Student: Which surface of the target, archaeal ferrous iron transport protein A, does this nanobody binder cover?

The target sequence is MARIYGSQGALKMTVMSLDVVPEGSEARIVRIGGGRHVIMRLLAMGVTPGSLVRIISNKMHGPVVIEVRSVTIGIGRGIARKILVEVIR

The starting binder is EVQLVESGGGLVQAGGSLRLSCVASGINVEDHLLAWYRQPPGNERDWVATIFESFISYADSVKGRFTVSRDNAKNTLYLQMNSLEPEDTATYYCWDNFNKIWGQGTLVTVSS

Predicted structure:
Amino acid sequence: MARIYGSQGALKMTVMSLDVVPEGSEARIVRIGGGRHVIMRLLAMGVTPGSLVRIISNKMHGPVVIEVRSVTIGIGRGIARKILVEVIR
Amino acid sequence: EVQLVESGGGLVQAGGSLRLSCVASGINVEDHLLAWYRQPPGNERDWVATIFESFISYADSVKGRFTVSRDNAKNTLYLQMNSLEPEDTATYYCWDNFNKIWGQGTLVTVSS
């Protein structure tokens, strides 16, 4: 939930790497990184800048499991560190 | 220095068309993951379209009406917008995924 304060009153969007996003969060992909082949795989799976994702599972070890348009995808932690997201809620 | 400069915005009647340009410097558009976003007045930026090599994807709200393309010789990204609606009114930005850089934006106003 976004919160607004007086002189700090600009609405803030929290940006972080996918590997540290808590389970249950909803987020928008901002940036993807990695080598060309990794990027093409992410794009083909629907992990693109602008996509909405839900974090289904993130145990801080093993894959980060996300849902993108009703499809569940496991993303290894090395790749997840290179995906920036804007946490919505 | 990497720069993205949008142009082509303006006032257009509903049902009309516009083509936006995003001229890049410091990168080659053919090698970068680029996107169009838009920010309606008083709202957050919404994703519009993404292009990387042969991959192209669109937001559902613009699919079939908008087309993204690029001209590698001119180092320019385009957004062709057809069948414009008042809800398409926004400042349109291009985005370079790899450098995390925005253009300054170009305003599109669609009147009824």

Tutor: The site spans a helix bearing R36, I39, M40 and L43, a strand from V30 to I32, and nearby T48, P49, G50 and R69. Both chains are numbered sequentially, without an antibody scheme. All structures and outcomes here are computed predictions, untested by experiment. The starting binder, our first working design, has no reliable pose.

Student: In the first trial, do F55M and N97Y reduce the binder's affinity?

Tutor: Yes, they reduce predicted affinity. Position 55 lies in CDR2 and 97 in CDR3, but neither design docks convincingly, so contacts cannot explain why.

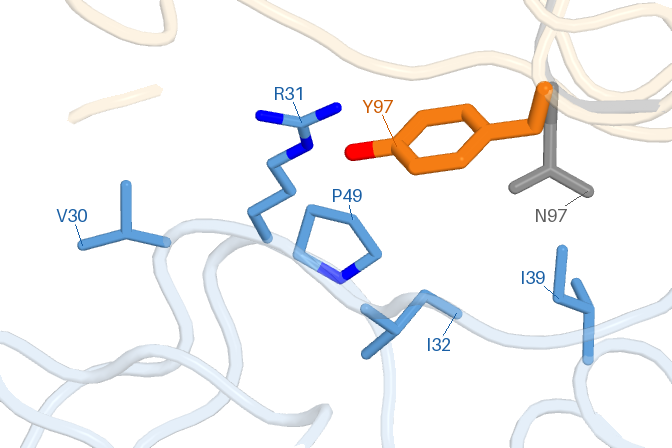
N97Y near target R31, I32 and P49, with the old binder laid onto the new pose, the old side chain gray, the new orange and target residues blue. Dashes in these pictures mark polar contacts in a single prediction; a bond that most other predictions lack is treated as absent in the text.

Student: Is the binder worse than the working design after D31Q and F55W?

Tutor: Yes, it is predicted to bind worse. CDR1 loses a charge and CDR2 gains a larger ring, but there is still no dependable pose to interpret.

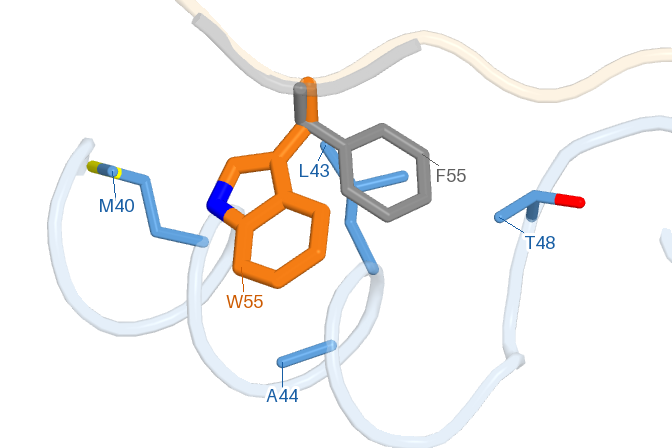
F55W beside target M40, L43, A44 and T48.

Student: If F52Y and F55V are the only differences, does binding remain the same?

Tutor: No, predicted binding increases greatly, and this becomes the working design. A credible pose emerges, with CDR2 against the target helix. Binder Y52 rests on R36, I39, M40 and L43, while V55 meets M40 and L43. A broad ring beside a compact hydrophobic group plausibly suits this greasy surface, though neither replacement can be credited alone.

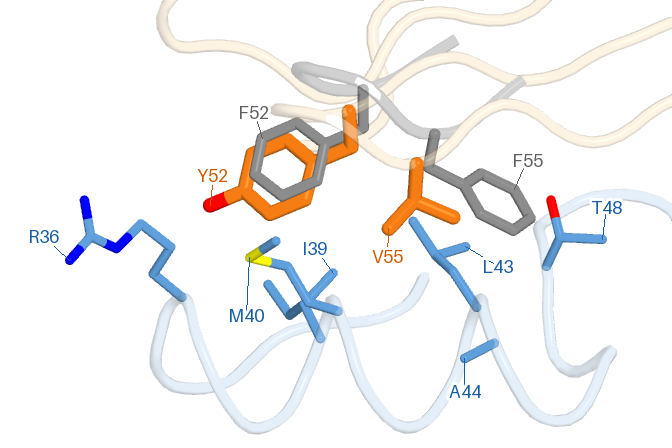
F52Y and F55V with target R36, I39, M40 and L43.

Student: I wonder whether Y58N and K100E make it a weaker binder.

Tutor: Not weaker; stronger, in fact, by prediction, so both join the working design. In CDR2, position 58 keeps its backbone hydrogen bond to target R69. In CDR3, position 100 still touches target R31, but glutamate adds a salt bridge. Exchanging like charges for opposite ones may help, although its share is not isolated.

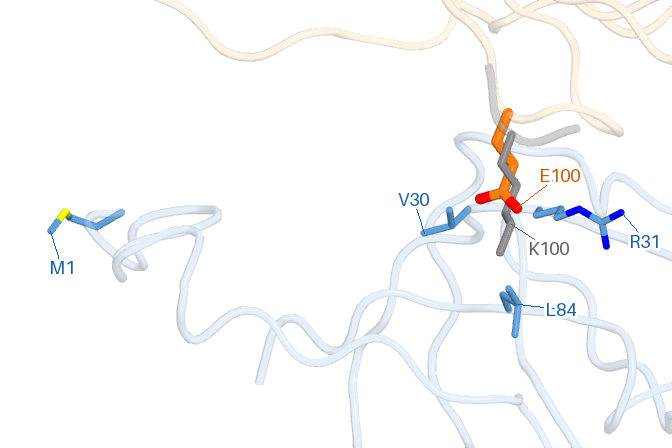
K100E near target V30, R31 and L84.

Student: Do N97D and F98L reduce affinity?

Tutor: Yes, predicted affinity falls sharply, and the pose becomes uncertain. In the working design, both CDR3 residues make backbone hydrogen bonds to target R31. N97 also nestles against target R31, I32 and P49 and hydrogen-bonds to the I32 backbone, while F98 contacts target I39. Aspartate lacks the amide's hydrogen donor and leucine lacks the ring; either loss could matter.

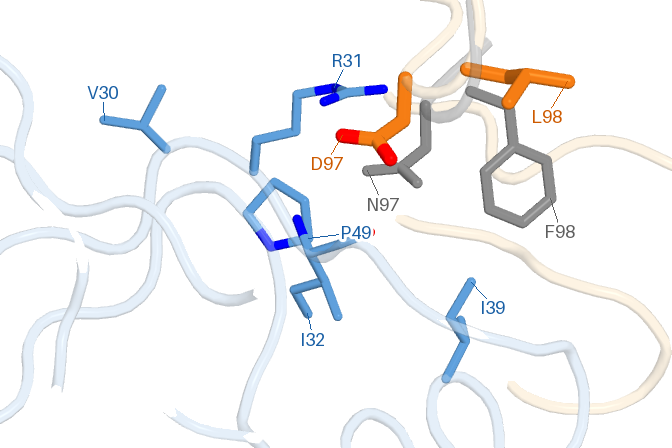
N97D and F98L with target R31, I32, I39 and P49.

Student: Is the binder worse after E53D and E100W?

Tutor: Yes, it is expected to bind worse. In CDR2, D53 stays against target M40 and trades packing on R36 for a salt bridge. W100 spreads over target V30, R31 and L84 but gives up the R31 salt bridge. The new contacts apparently fail to repay the losses.

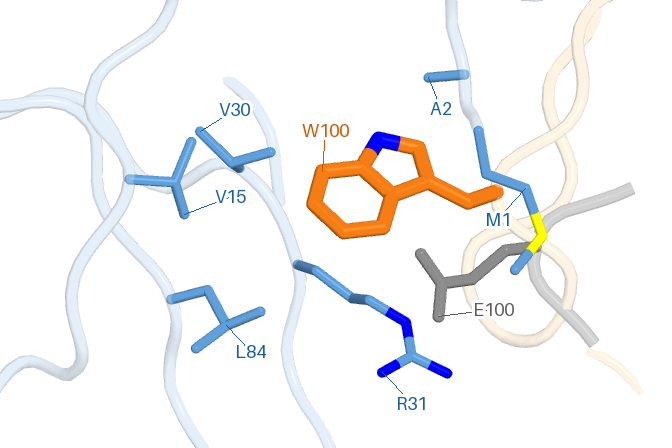
E100W beside target V30, R31 and L84.

Student: With only E53I and S57Y changed, does binding remain the same?

Tutor: Yes, predicted binding is about the same, so the working design stands. I53 touches target R36 and M40 as glutamate does, suggesting that the charge is dispensable. Also in CDR2, S57 only grazes target L43, T48 and R69, whereas tyrosine lies against G46 and R69 and hydrogen-bonds to R69. These extra contacts bring no evident net gain.

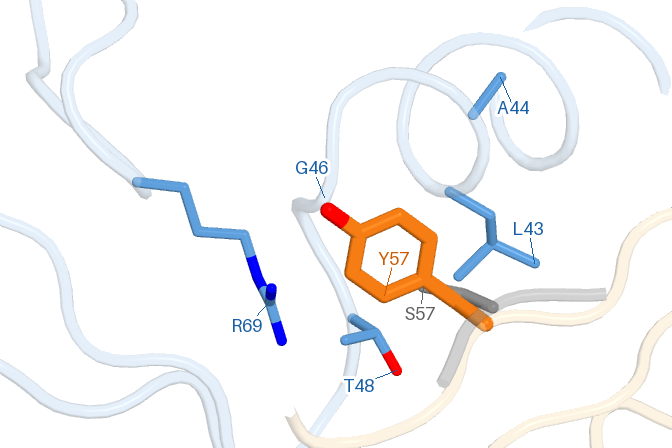
S57Y near target L43, G46, T48 and R69.

Student: Can you tell me whether W95Y and N97Q make it a weaker binder?

Tutor: Yes, a far weaker one in the prediction, with no trustworthy pose. W95 in CDR3 only brushes target V30 and P49, whereas N97 bonds to the target's I32 backbone. Glutamine's extra carbon may misplace the amide, though the smaller ring at 95 could also contribute.

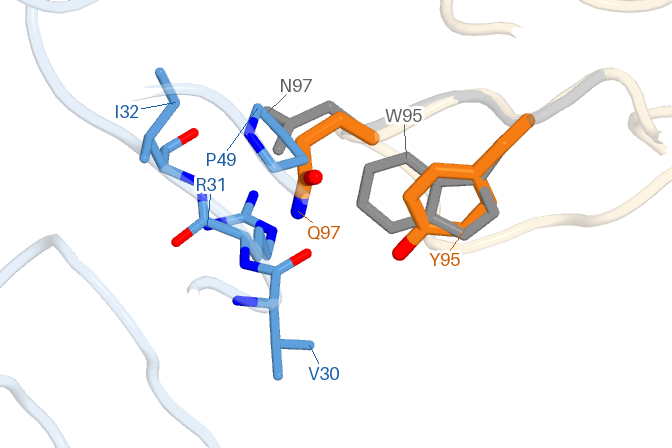
N97Q and W95Y laid onto the earlier design's pose, near target V30, R31, I32 and P49.

Student: Do L33W and E100K reduce affinity?

Tutor: Yes, modelled affinity drops steeply, and the binder has no clear placement. L33 in CDR1 sits among target I32, L43 and P49, where tryptophan may be too bulky. Lysine cannot form the salt bridge to target R31, but an earlier working design docks with K100, which casts more suspicion on L33W.

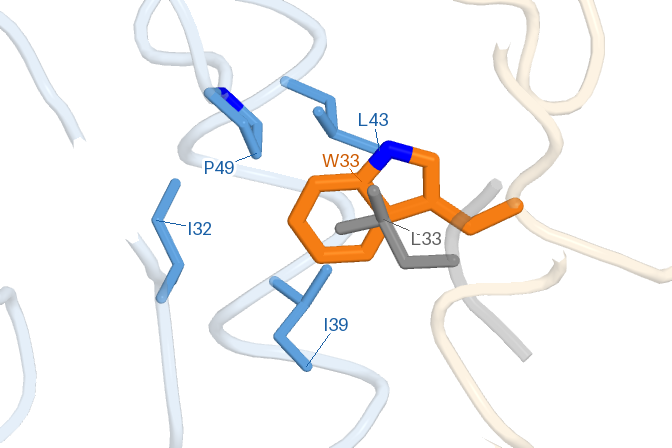
L33W with target I32, I39, L43 and P49.

Student: Is the binder worse after T50D and E100D?

Tutor: Yes, it is predicted to bind far worse. Binder position 50, in CDR2, keeps its hydrogen bond to target T48 but loses contact with L43. D100 touches target R31 without a salt bridge, perhaps being too short. The framework suffers too: Y37 loses its packing and hydrogen bond with target G50, and W47 leaves target T48. A charge beside the hydrophobic patch may unsettle this whole region.

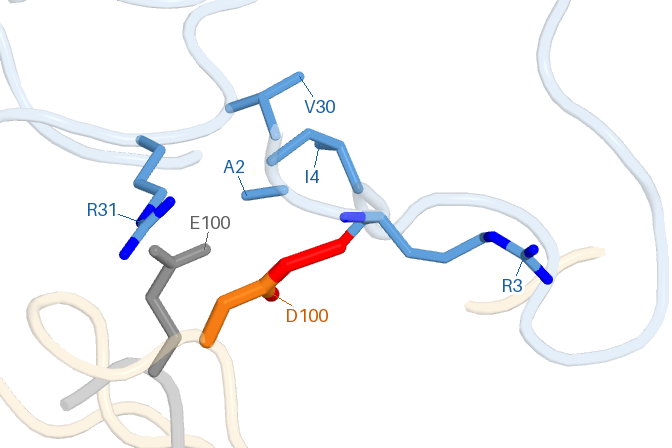
E100D near target R3, V30 and R31.

Student: If L33E and S57N are the only differences, is binding unchanged?

Tutor: No, computed binding decreases greatly, and no pose is convincing. Glutamate would put a charge where leucine meets the nonpolar target residues I32, L43 and P49. That seems likelier to hurt than altering the lightly engaged S57, but the trial does not separate them.

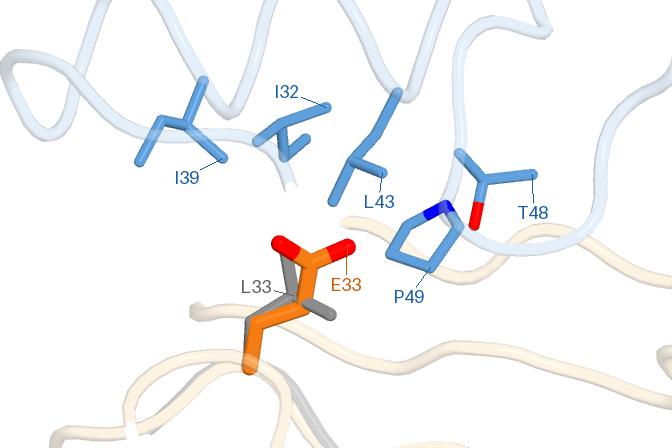
L33E laid onto the earlier design's pose, beside target I32, L43 and P49.

Student: I wonder if S57G and N97R weaken the binder.

Tutor: Yes, it is predicted to be much weaker, with its placement unresolved. Long, charged arginine probably cannot reproduce the fit of N97 against target R31, I32 and P49. Glycine removes little contact at 57 but might loosen CDR2.

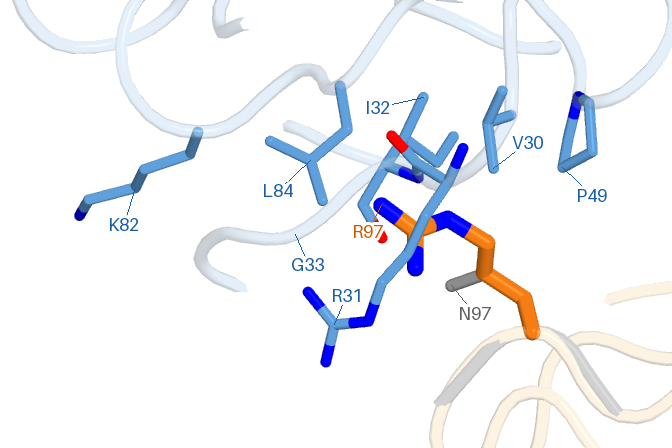
N97R laid onto the earlier design's pose, near target R31, I32 and P49.

Student: Do Y52F and N97A reduce affinity?

Tutor: Yes, they greatly reduce predicted affinity, and the pose changes. F52 keeps target M40 and L43 but loses R36 and I39. A97 exchanges asparagine's contacts for a hydrogen bond between its backbone and that of target G34. The missing hydroxyl, amide or both may help position the binder.

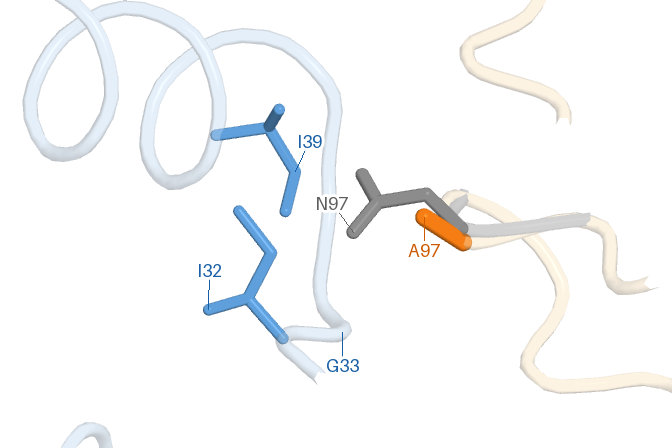
N97A near target I32, G33 and I39, with the old binder laid onto the new pose.

Student: Is the binder worse after Y52F and V55F?

Tutor: Yes, it is expected to bind far worse with these starting residues restored. F52 touches the same helix residues as tyrosine, but F55 meets target L43 and T48 instead of M40 and L43. Binder W47 loses target T48, and binder T50 loses both L43 and its hydrogen bond to T48. The ring at 55 may crowd them out, though a role for the hydroxyl at 52 remains possible.

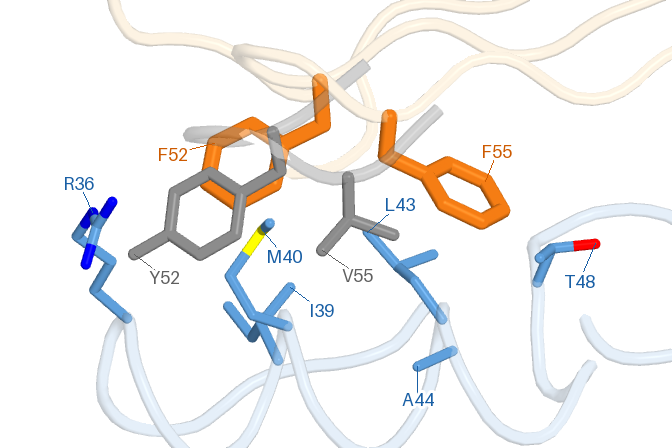
Y52F and V55F with target R36, I39, M40, L43 and T48.

Student: With E53Q and N97F as the only differences, does binding stay the same?

Tutor: No, predicted binding decreases sharply, leaving no reliable pose. Position 53, beside target R36 and M40, accepts isoleucine in an earlier trial. N97F is therefore the likelier cause, since its ring cannot supply the hydrogen bond to the target's I32 backbone.

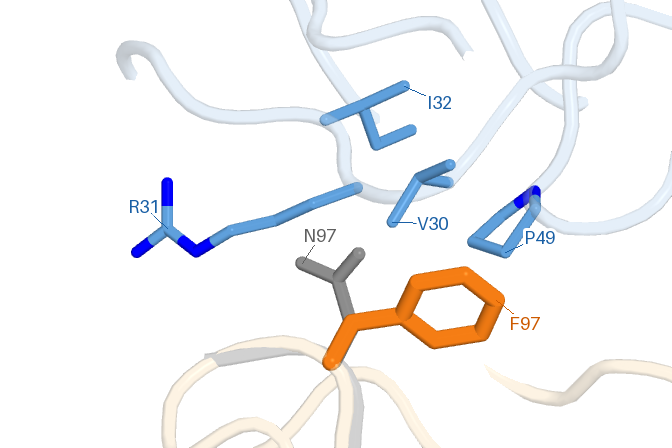
N97F laid onto the earlier design's pose, beside target V30, R31, I32 and P49.

Student: Can you tell me if N58I and E100Q make it weaker?

Tutor: Not weaker, just about equivalent in the prediction, and the working design stays. I58 loses the backbone hydrogen bond to target R69, and Q100 touches target R31 without a salt bridge. A new salt bridge between binder E44 and target R28 may compensate, or the lost bonds may be worth little.

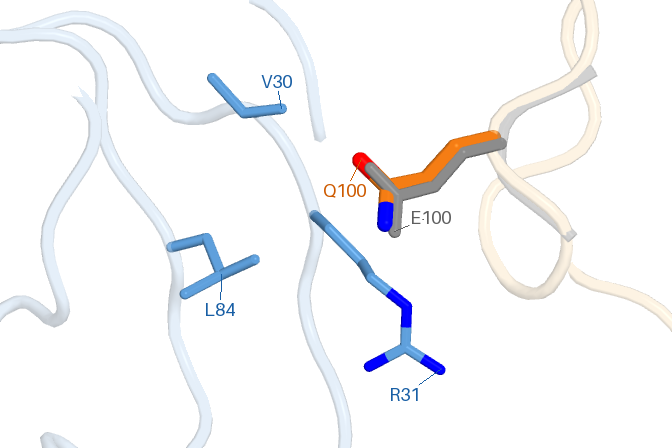
E100Q with target V30, R31 and L84.

Student: Do L33F and F98L reduce affinity?

Tutor: Yes, computed affinity falls a long way, and docking becomes uncertain. Both positions stay hydrophobic, so shape probably matters: a ring at 33 may crowd target I32, L43 and P49, while leucine at 98 may fit target I39 poorly.

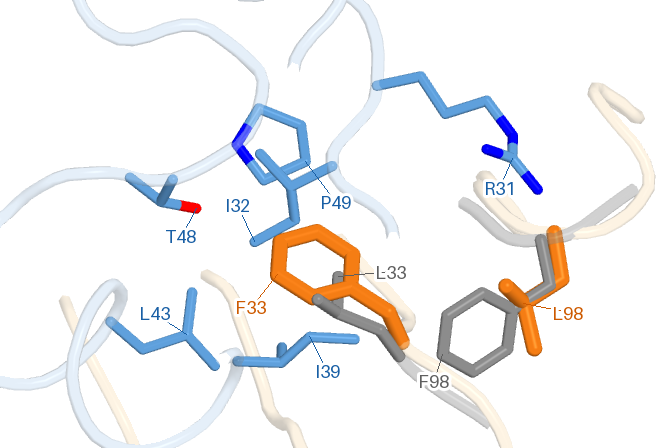
L33F and F98L laid onto the earlier design's pose, near target I32, I39, L43 and P49.

Student: Is the binder worse after S54G and V55T?

Tutor: Yes, it is predicted to bind worse. In CDR2, G54 loses serine's faint touch on target M40, and T55 keeps target L43 but also loses M40. Threonine resembles valine in shape, so its polar hydroxyl may be what suits this patch less well.

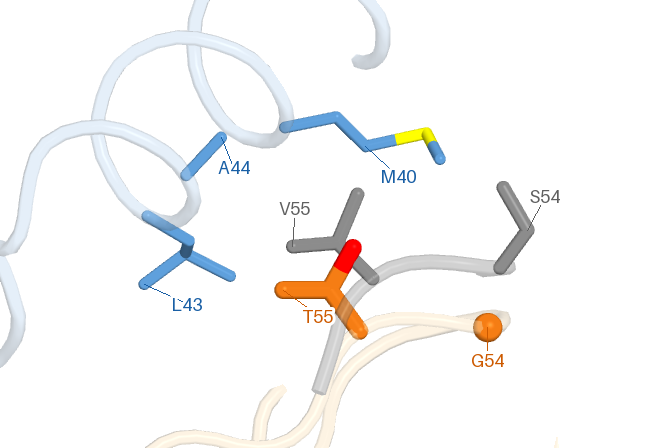
V55T and S54G beside target M40, L43 and A44.

Student: Which design is best overall?

Tutor: The working design carrying F52Y, F55V, Y58N and K100E. It is predicted to bind far better than the start, with moderate confidence in its interface.

Its sequence is EVQLVESGGGLVQAGGSLRLSCVASGINVEDHLLAWYRQPPGNERDWVATIYESVISNADSVKGRFTVSRDNAKNTLYLQMNSLEPEDTATYYCWDNFNEIWGQGTLVTVSS

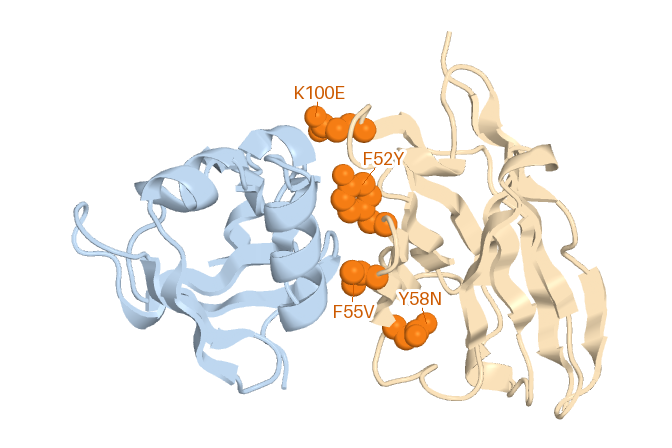
The final complex, with the target pale blue, the binder pale orange and side chains that differ from the start as orange spheres.

Student: What does this target want from a binder?

Tutor: The predictions favor closely fitted cover for its hydrophobic patch: the binder's aromatic Y52, compact V55 and aromatic F98 on the helix, and medium-sized L33 among target I32, L43 and P49. Along the strand they favor the short amide of binder N97. Every variant replacing it fares worse, though always alongside another replacement.

Around that core, binder T50 hydrogen-bonds to target T48, framework Y37 and W47 cover target G50, and binder N58 and D60 engage target R69. Binder E100 pairs with target R31, although a variant with glutamine there does about as well. Binder positions 53, 57 and 58 appear to allow some variety.

The predictions argue against rings or charge at binder position 33, bulk or polarity at 55, aspartate at 50 and leucine at 98, each inferred from paired replacements. They favor preserving the fit against both helix and strand over adding contacts at the rim.